Designing a minibinder against flagellar FliJ

The target is the flagellar protein FliJ from Hydrogenophilales. Its site spans two helical stretches and the short loop between them, with aromatic and aliphatic side chains flanked by charged ones. The binder has 72 residues and meets the site with two helices.

Target sequence: MAARFSLQAPLDLARHRMAAGERLLLMIRRKEQAAKLKLEELENYRREYQTRLLGDSQAGMDILMLKDFHAFLGKLEQAIHHQANEVEQQHAHWLAAHQSWLELRRKVKSYEVLEQRHIQVEARIQDRLEQRQSDELSNRKAAVSRLTHMA

Starting binder: MSLAEILLELARDHLRIVRRYRSRSDDDDDDSPILRRAIPFFRRLERIVFDFLPDDDSDDIEEIRREFREFA

Co-folded model of the target and the binder:
Amino acid sequence: MAARFSLQAPLDLARHRMAAGERLLLMIRRKEQAAKLKLEELENYRREYQTRLLGDSQAGMDILMLKDFHAFLGKLEQAIHHQANEVEQQHAHWLAAHQSWLELRRKVKSYEVLEQRHIQVEARIQDRLEQRQSDELSNRKAAVSRLTHMA
Amino acid sequence: MSLAEILLELARDHLRIVRRYRSRSDDDDDDSPILRRAIPFFRRLERIVFDFLPDDDSDDIEEIRREFREFA
């Protein structure tokens, strides 16, 4: 019967925190990718608006309509700028979470080294107990054997 | 200004453009050739706005959704 690892509770806590950190990293990665897809969609929309609508139709627009469409393009550029900032913020968020996760992983690994040493020590103790039990049984057999030959 | 606010303003601007240039084309329902070419871009913007906005019950979002239904 092996002795309990005295640092089991801190190891379990560190593993729990590391697993939570992994889930957070995956969530942030998904948010960053979603933000990048939104940015690409806005950029594609701007490009088609600029080339296919304005470029193909500009000569046929009156001056008021042209001004309206160019003002819209300016607001679209604002939306793109805002979304690019969101992508950058999500990437920075991921980097910070990744650094925190690395610290948690290092803590788990250090406890796991101690756990492995504990397992090795307990295995040696168990081997010694089994050797003593085996020696004691052999001594008893020898004593019993001596008694039966006297008869 | 949040992205949601910017996108809502973009949607309102396109609806305003449609109303302005439809009302200037001699009171008939036919769109000018340039406005007809712009309508697919307005429809694409509608999809973008509702795909980007959070699924919430804000009055601004519901008003814009109502206006796009009327535009169709």

All structures here are computed, and every verdict on binding is a prediction from a modeled interface, with nothing measured. Each mutant is made from the best design so far, called the template, and swaps are always in the binder.

Mutant 1. The swaps are Leu3Ile, Leu10Arg and Arg37Leu. Leu3 rests on target Ala79 and His82, Leu10 lies against target Phe72, Lys75 and Leu76, and Arg37 hydrogen-bonds to target Asp56 and Ser57. Next to the template, this mutant is predicted to bind far worse. No reliable pose emerges. A charge in Leu10's largely greasy site is the likeliest cause, though it is not tested alone.

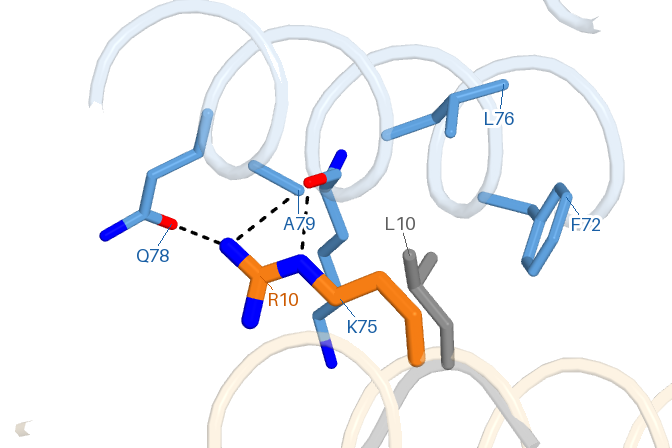
Leu10Arg near target Phe72, Lys75 and Leu76, with the old side chain gray, the new one orange and target residues blue. Each close-up shows one of several predicted models, with close polar atoms joined by dashes; the text follows the consensus of the predictions, so the two can differ.

Mutant 2. The binder is altered by Leu3Met, Ile6Val and Arg24Lys, all in helix 1. Leu3 and Ile6 share target Ala79 and His82, while Arg24 grazes target Leu64. The modeled grip stays about the same, so the template stands. Met3 retains both partners, Val6 keeps Ala79, and Lys24 brushes target Asp62. These conservative swaps apparently preserve enough packing.

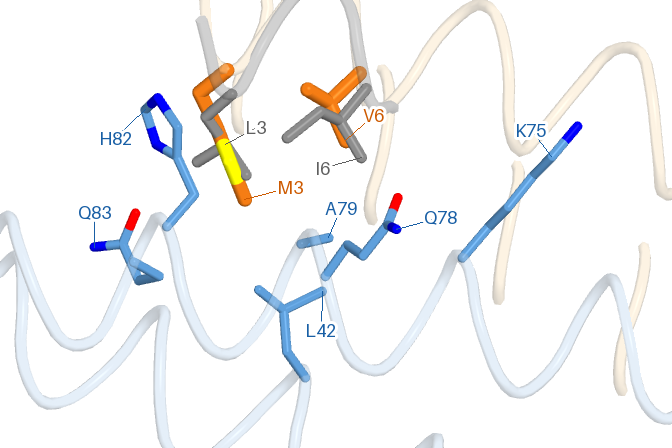
Leu3Met and Ile6Val near target Ala79 and His82.

Mutant 3. Leu3Phe, Leu7Phe and Phe42Arg come together. Leu3 sits on target Ala79 and His82, while Leu7 and Phe42 only skim target Ala79 and Tyr45, respectively. The swaps make predicted binding far worse. Without a dependable pose, contacts cannot say whether the added bulk or the charge is responsible.

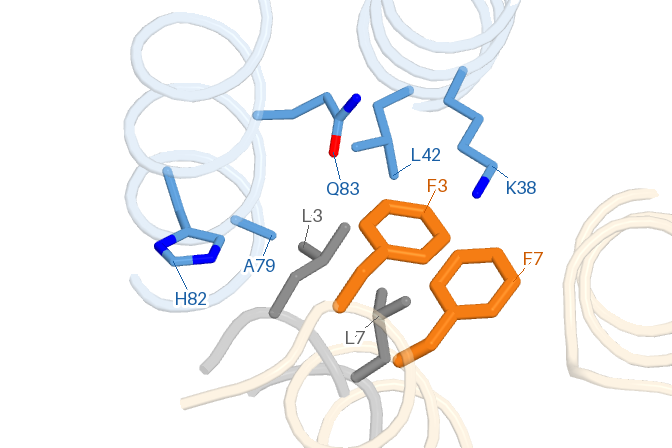
Leu3Phe and Leu7Phe near target Leu42, Ala79 and His82.

Mutant 4. His14Phe changes a helix 1 residue lying on target Phe72, and Arg37Lys changes the helix 2 residue bonded to target Ser57 and the Asp56 backbone. The predicted effect is favorable, and this becomes the template. Phe14 only grazes Phe72, and Lys37 just reaches target Leu53 and Ser57, so contacts do not explain the gain. A less polar residue may simply suit the aromatic surroundings of position 14.

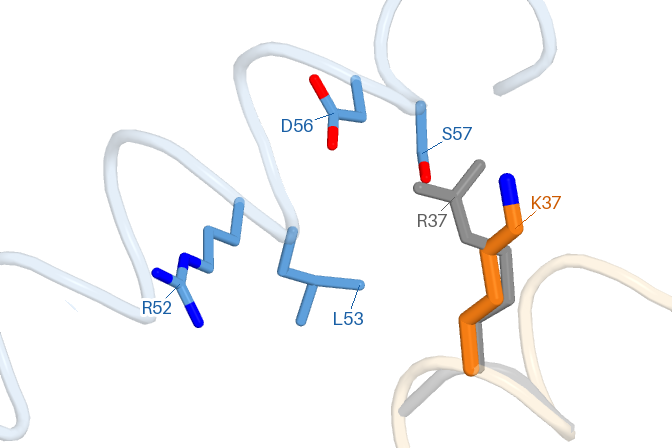
Arg37Lys near target Leu53, Asp56 and Ser57.

Mutant 5. Phe42Arg and Ile48His both fall in helix 2, where Phe42 now meets target Phe72 and Ile48 covers target Glu41 and Tyr45. It would seem that they leave predicted affinity far lower. The binder cannot be placed with confidence. Arginine may sit poorly beside the target's aromatic rings, which would also fit mutant 3, but neither mutant isolates it.

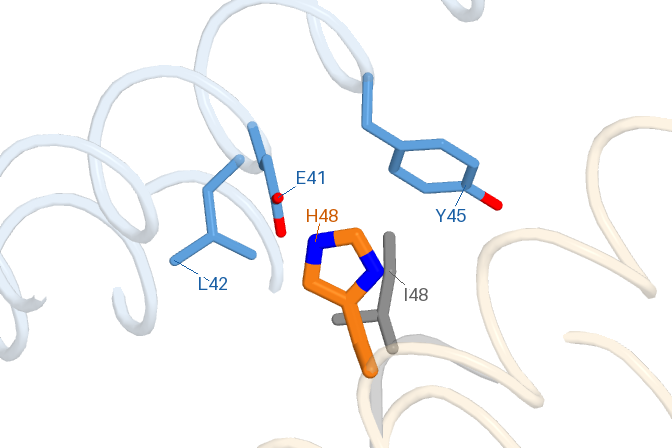
Ile48His near target Glu41, Leu42 and Tyr45.

Mutant 6. Phe41Met and Leu45Asn alter the middle of helix 2. Phe41 spans target Tyr45, Glu48, Tyr49 and Leu53, and Leu45 bridges target Tyr45 and Phe72. This mutant loses a great deal of predicted affinity. Met41 no longer reaches Leu53, and Asn45 lets go of Phe72, so thinner hydrophobic packing is a plausible cause.

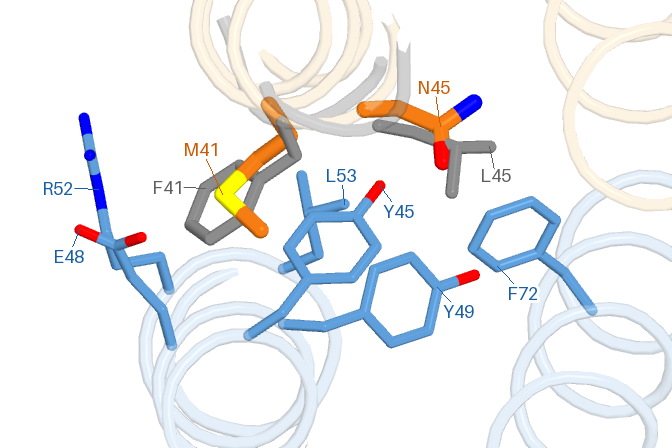
Phe41Met and Leu45Asn near target Tyr45, Tyr49, Leu53 and Phe72.

Mutant 7. The swaps are Arg24Lys and Ile34Val. Arg24 now forms a salt bridge with target Asp62, and Ile34 nestles against target Gly60, Met61 and Met65. Next to the template, the mutant is expected to bind about equally well, and it is not kept. Lys24 has no lasting contact, while Val34 holds the old partners and adds target Ser57 and Phe69. The bridge may be worth little, or the added packing may offset its loss.

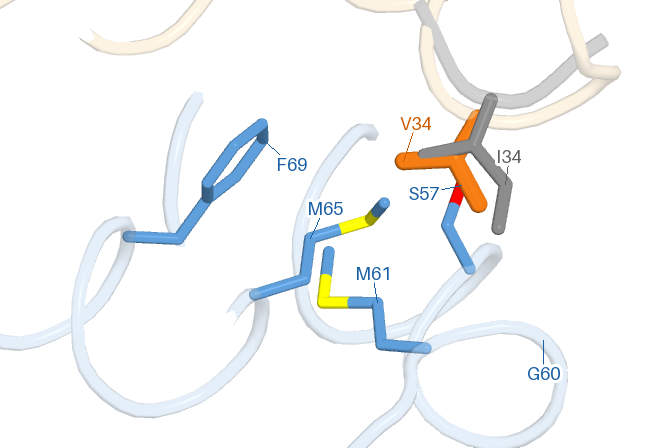
Ile34Val near target Gly60, Met61 and Met65.

Mutant 8. The binder is altered by Phe14Met, at a light contact with target Phe72, and Ile48Lys, over target Glu41 and Tyr45. Its computed grip is essentially unchanged, and the template stays. Met14 settles on Phe72, and Lys48 keeps both neighbors while forming a salt bridge with Glu41. Lysine's aliphatic stem probably stands in for isoleucine.

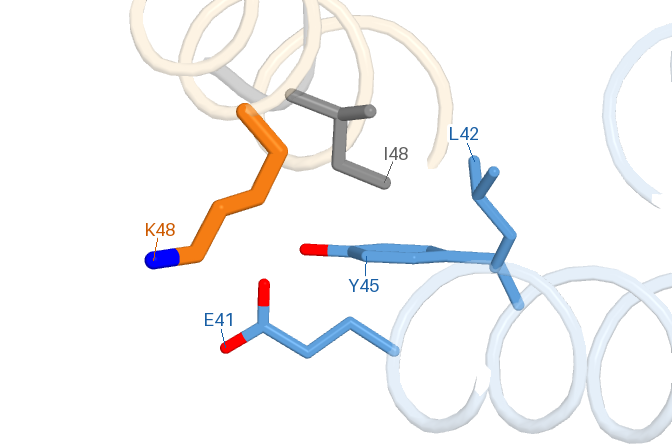
Ile48Lys near target Glu41 and Tyr45.

Mutant 9. Leu10Phe enlarges the residue against target Phe72, Lys75 and Leu76, and Arg47Lys changes one with no stable target contact. Together they make predicted binding worse. Phe10 keeps its partners and also reaches target Tyr45, while Lys47 stays unengaged. The contacts show no obvious loss, but the ring may crowd a space that fits leucine.

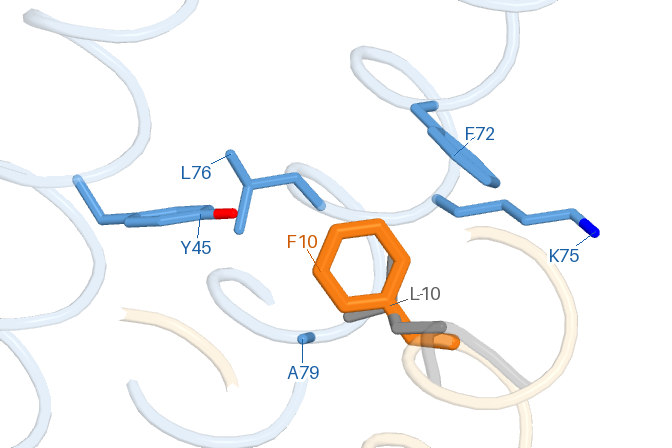
Leu10Phe near target Tyr45, Phe72 and Leu76.

Mutant 10. Leu7Lys is paired with Phe52Leu. Leu7 skims target Ala79, and Phe52, late in helix 2, leans on target Lys38 and Leu42. The predicted effect is strongly unfavorable. There is no trustworthy pose to inspect, and either the new charge or the missing ring could be to blame.

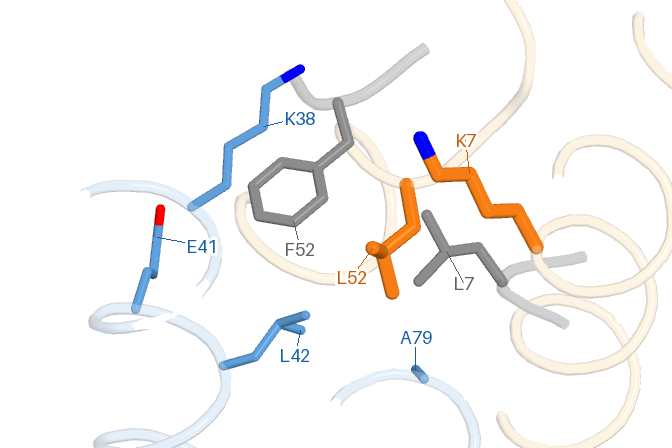
Phe52Leu and Leu7Lys, laid onto the earlier design's pose, near target Lys38, Leu42 and Ala79.

Mutant 11. Leu10Phe now comes with Leu45Val. Both leucines touch target Phe72, with Leu10 also on target Lys75 and Leu76 and Leu45 on target Tyr45. The pair appears to leave computed affinity far lower. Phe10 trades Lys75 for Tyr45, which Val45 no longer reaches. The drop exceeds that of mutant 9, suggesting a further cost from valine, which is short and a poorer helix former.

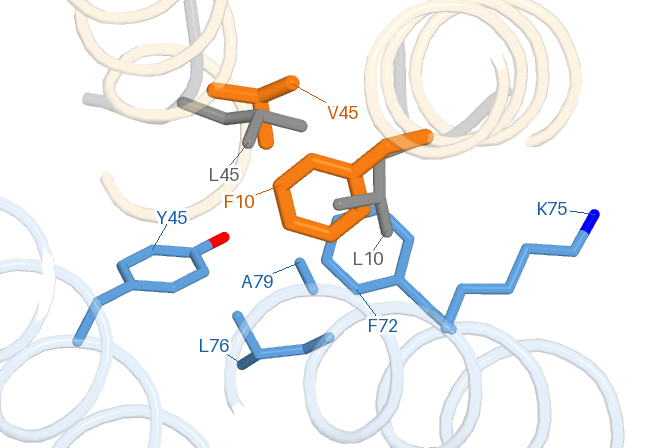
Leu10Phe and Leu45Val near target Tyr45, Phe72 and Lys75.

Mutant 12. The swaps are Ile6Leu, Phe41Met and Leu45Tyr. Ile6 touches target Gln78, Ala79 and His82, Phe41 covers the target from Tyr45 to Leu53, and Leu45 joins target Tyr45 and Phe72. The mutant loses predicted affinity. Leu6 gives up His82 and Met41 gives up Leu53, while Tyr45 of the binder keeps leucine's partners. As in mutant 6, flexible methionine may be an incomplete substitute for the ring.

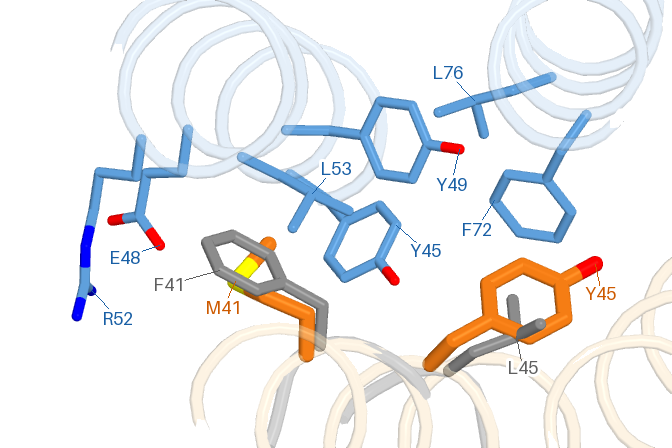
Phe41Met and Leu45Tyr near target Tyr45, Leu53 and Phe72.

Mutant 13. Phe41Thr and Leu45His replace the ring on target Tyr45, Glu48, Tyr49 and Leu53 and the leucine between target Tyr45 and Phe72. Against the template, modeled binding is far worse. His45 keeps both contacts and hydrogen-bonds to target Tyr45, but that tyrosine is all Thr41 still touches. The new bond evidently cannot repay so much lost packing.

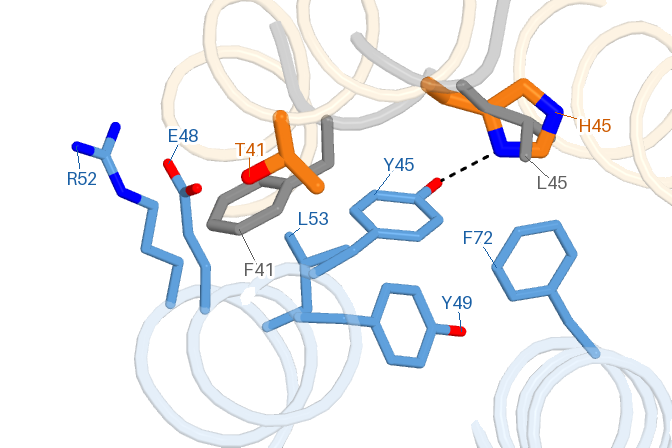
Phe41Thr and Leu45His near target Tyr45, Tyr49 and Phe72.

Mutant 14. Helix 1 is altered by Leu3Glu, Glu9Gly and Arg20Ile. Leu3 lies on target Ala79 and His82, while Glu9 and Arg20 form salt bridges with target Lys75 and Asp68, respectively. The predicted grip is much as it was, and the template is retained. Both bridges vanish, and Glu3 sits near the like charge of target Glu86. These contacts may contribute little, though new packing of binder Leu7 and Phe14 could be compensating.

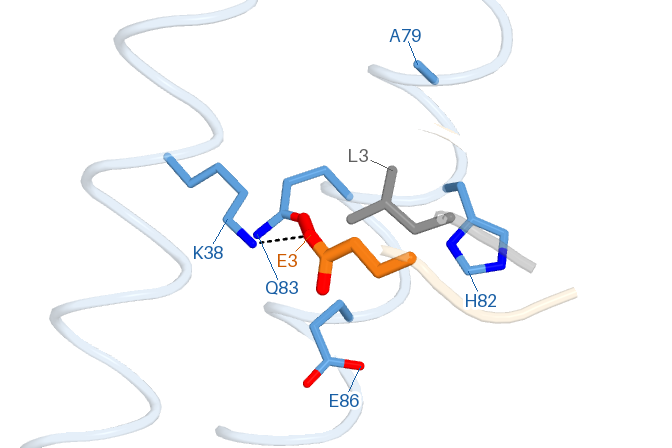
Leu3Glu near target Ala79, His82 and Glu86.

Mutant 15. Ala38Val, Ile48Asn and Phe52Gln run along helix 2. Ala38 touches target Leu53 and Phe69, Ile48 target Glu41 and Tyr45, and Phe52 target Lys38 and Leu42. The swaps make expected binding far worse. Val38 keeps only Phe69, Asn48 exchanges its packing for a hydrogen bond to Tyr45, and Gln52 hardly reaches Lys38. Reduced nonpolar coverage is the likely cost.

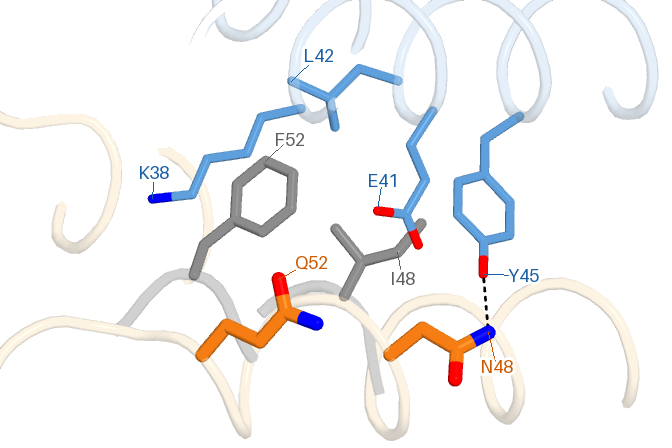
Ile48Asn and Phe52Gln near target Lys38, Glu41, Leu42 and Tyr45.

Mutant 16. The swaps are Phe14Val, Arg24Glu and Leu45Ser. Phe14 grazes target Phe72, Arg24 pairs with target Asp62, and Leu45 spans target Tyr45 and Phe72. The predicted effect is roughly neutral, and none is carried forward. Glu24 loses the salt bridge and Ser45 keeps only Tyr45, but Val14 now rests against Phe72. That may cover for the missing leucine, which is dispensable in this combination at least.

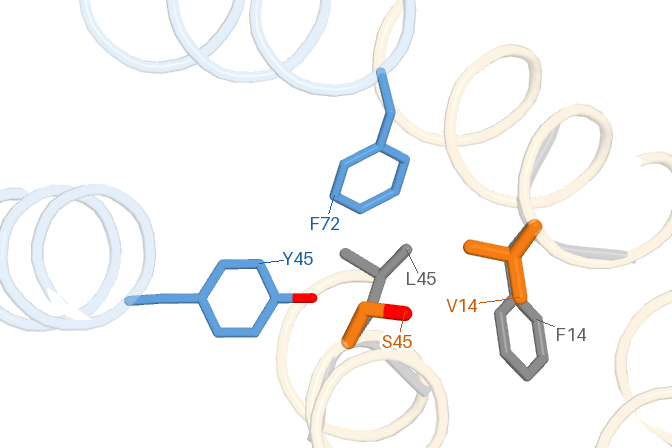
Leu45Ser and Phe14Val near target Tyr45 and Phe72.

Mutant 17. Ser2Asn changes a loop residue that brushes target His82, and Ile48Tyr changes the contact with target Glu41 and Tyr45. It would seem that they leave modeled affinity lower. Asn2 behaves like serine, while Tyr48 keeps both partners and hydrogen-bonds to the Glu41 backbone. Contacts do not account for the loss, although the ring may be an awkward fit.

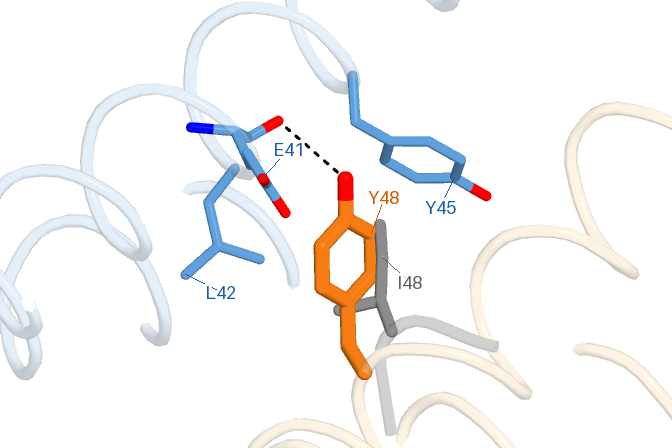
Ile48Tyr near target Glu41, Leu42 and Tyr45.

Mutant 18. Pro33Arg, Phe42Gly and Arg44Trp all lie in helix 2. Pro33 has no persistent target contact, Phe42 touches target Phe72, and Arg44 lies on target Tyr45 with a salt bridge to target Glu48. This mutant gains predicted affinity and becomes the template. Trp44 spreads over target Asn44, Tyr45 and Glu48 and hydrogen-bonds to target Glu41. Gly42 just grazes Tyr45, and Arg33 stays free. The broad indole with its NH donor is an appealing explanation, but replacing proline may also matter, as binder Asp30 and Asp31 now reach target Gly60 and Met65.

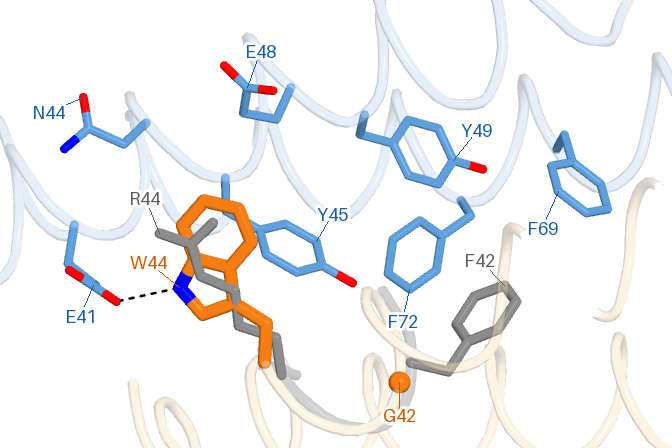
Arg44Trp and Phe42Gly near target Glu41, Asn44, Tyr45, Glu48 and Phe72.

Mutant 19. Glu9Gln changes the salt bridge partner of target Lys75, and Leu45Tyr changes the link between target Tyr45 and Phe72. Next to the new template, the mutant is predicted to bind far worse. Gln9 disengages, the new tyrosine misses Phe72, and binder Trp44 loses its hydrogen bond. Since mutant 14 tolerates losing Glu9, the bulkier residue at 45 is the stronger suspect.

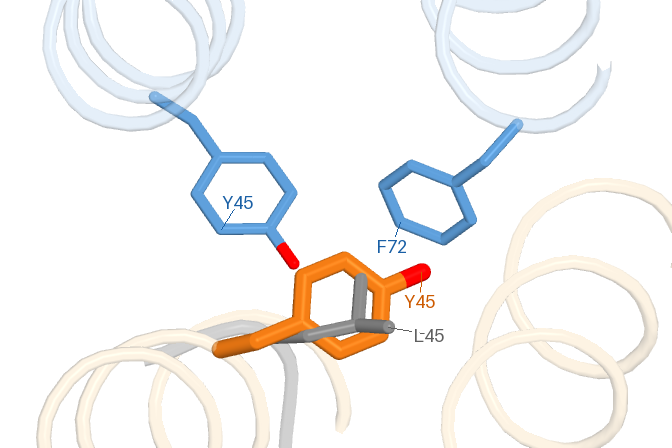
Leu45Tyr near target Tyr45 and Phe72.

The best design overall is mutant 18, which carries His14Phe, Pro33Arg, Arg37Lys, Phe42Gly and Arg44Trp and is predicted to bind far better than the start.

Final binder: MSLAEILLELARDFLRIVRRYRSRSDDDDDDSRILRKAIPFGRWLERIVFDFLPDDDSDDIEEIRREFREFA

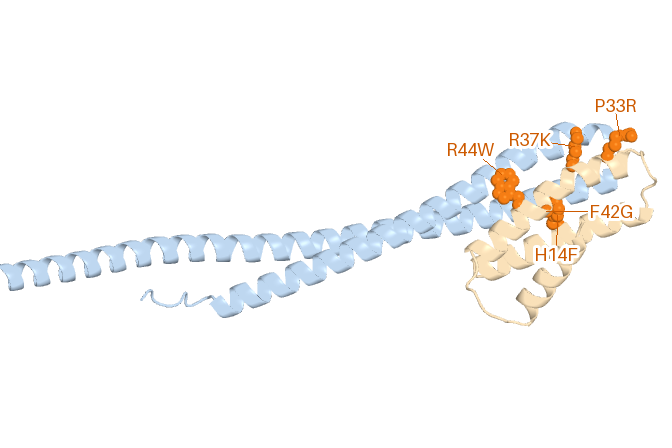
The final complex, with the target pale blue, the binder pale orange and side chains that differ from the start as orange spheres.

For this target, the predictions favor a closely fitted hydrophobic face over its Tyr45 and Phe72. On the binder, that means leucine at 10, phenylalanine at 41 reaching target Tyr49 and Leu53, and preferably leucine at 45, although serine passes in one combination. Position 48 suits isoleucine or lysine, and 52 does best as phenylalanine against target Lys38 and Leu42. Nonpolar residues serve at 14 and 34, and tryptophan at 44 is favored in company with Arg33 and Gly42.

Binder position 3 and the salt bridges from 9, 20 and 24 look negotiable. The predictions argue against arginine or phenylalanine at 10, smaller side chains at 41 or 52, arginine at 42 and tyrosine at 45 or 48, with the caveat that each comes alongside other swaps. They also discourage giving up packing around target Tyr45 in exchange for a hydrogen bond.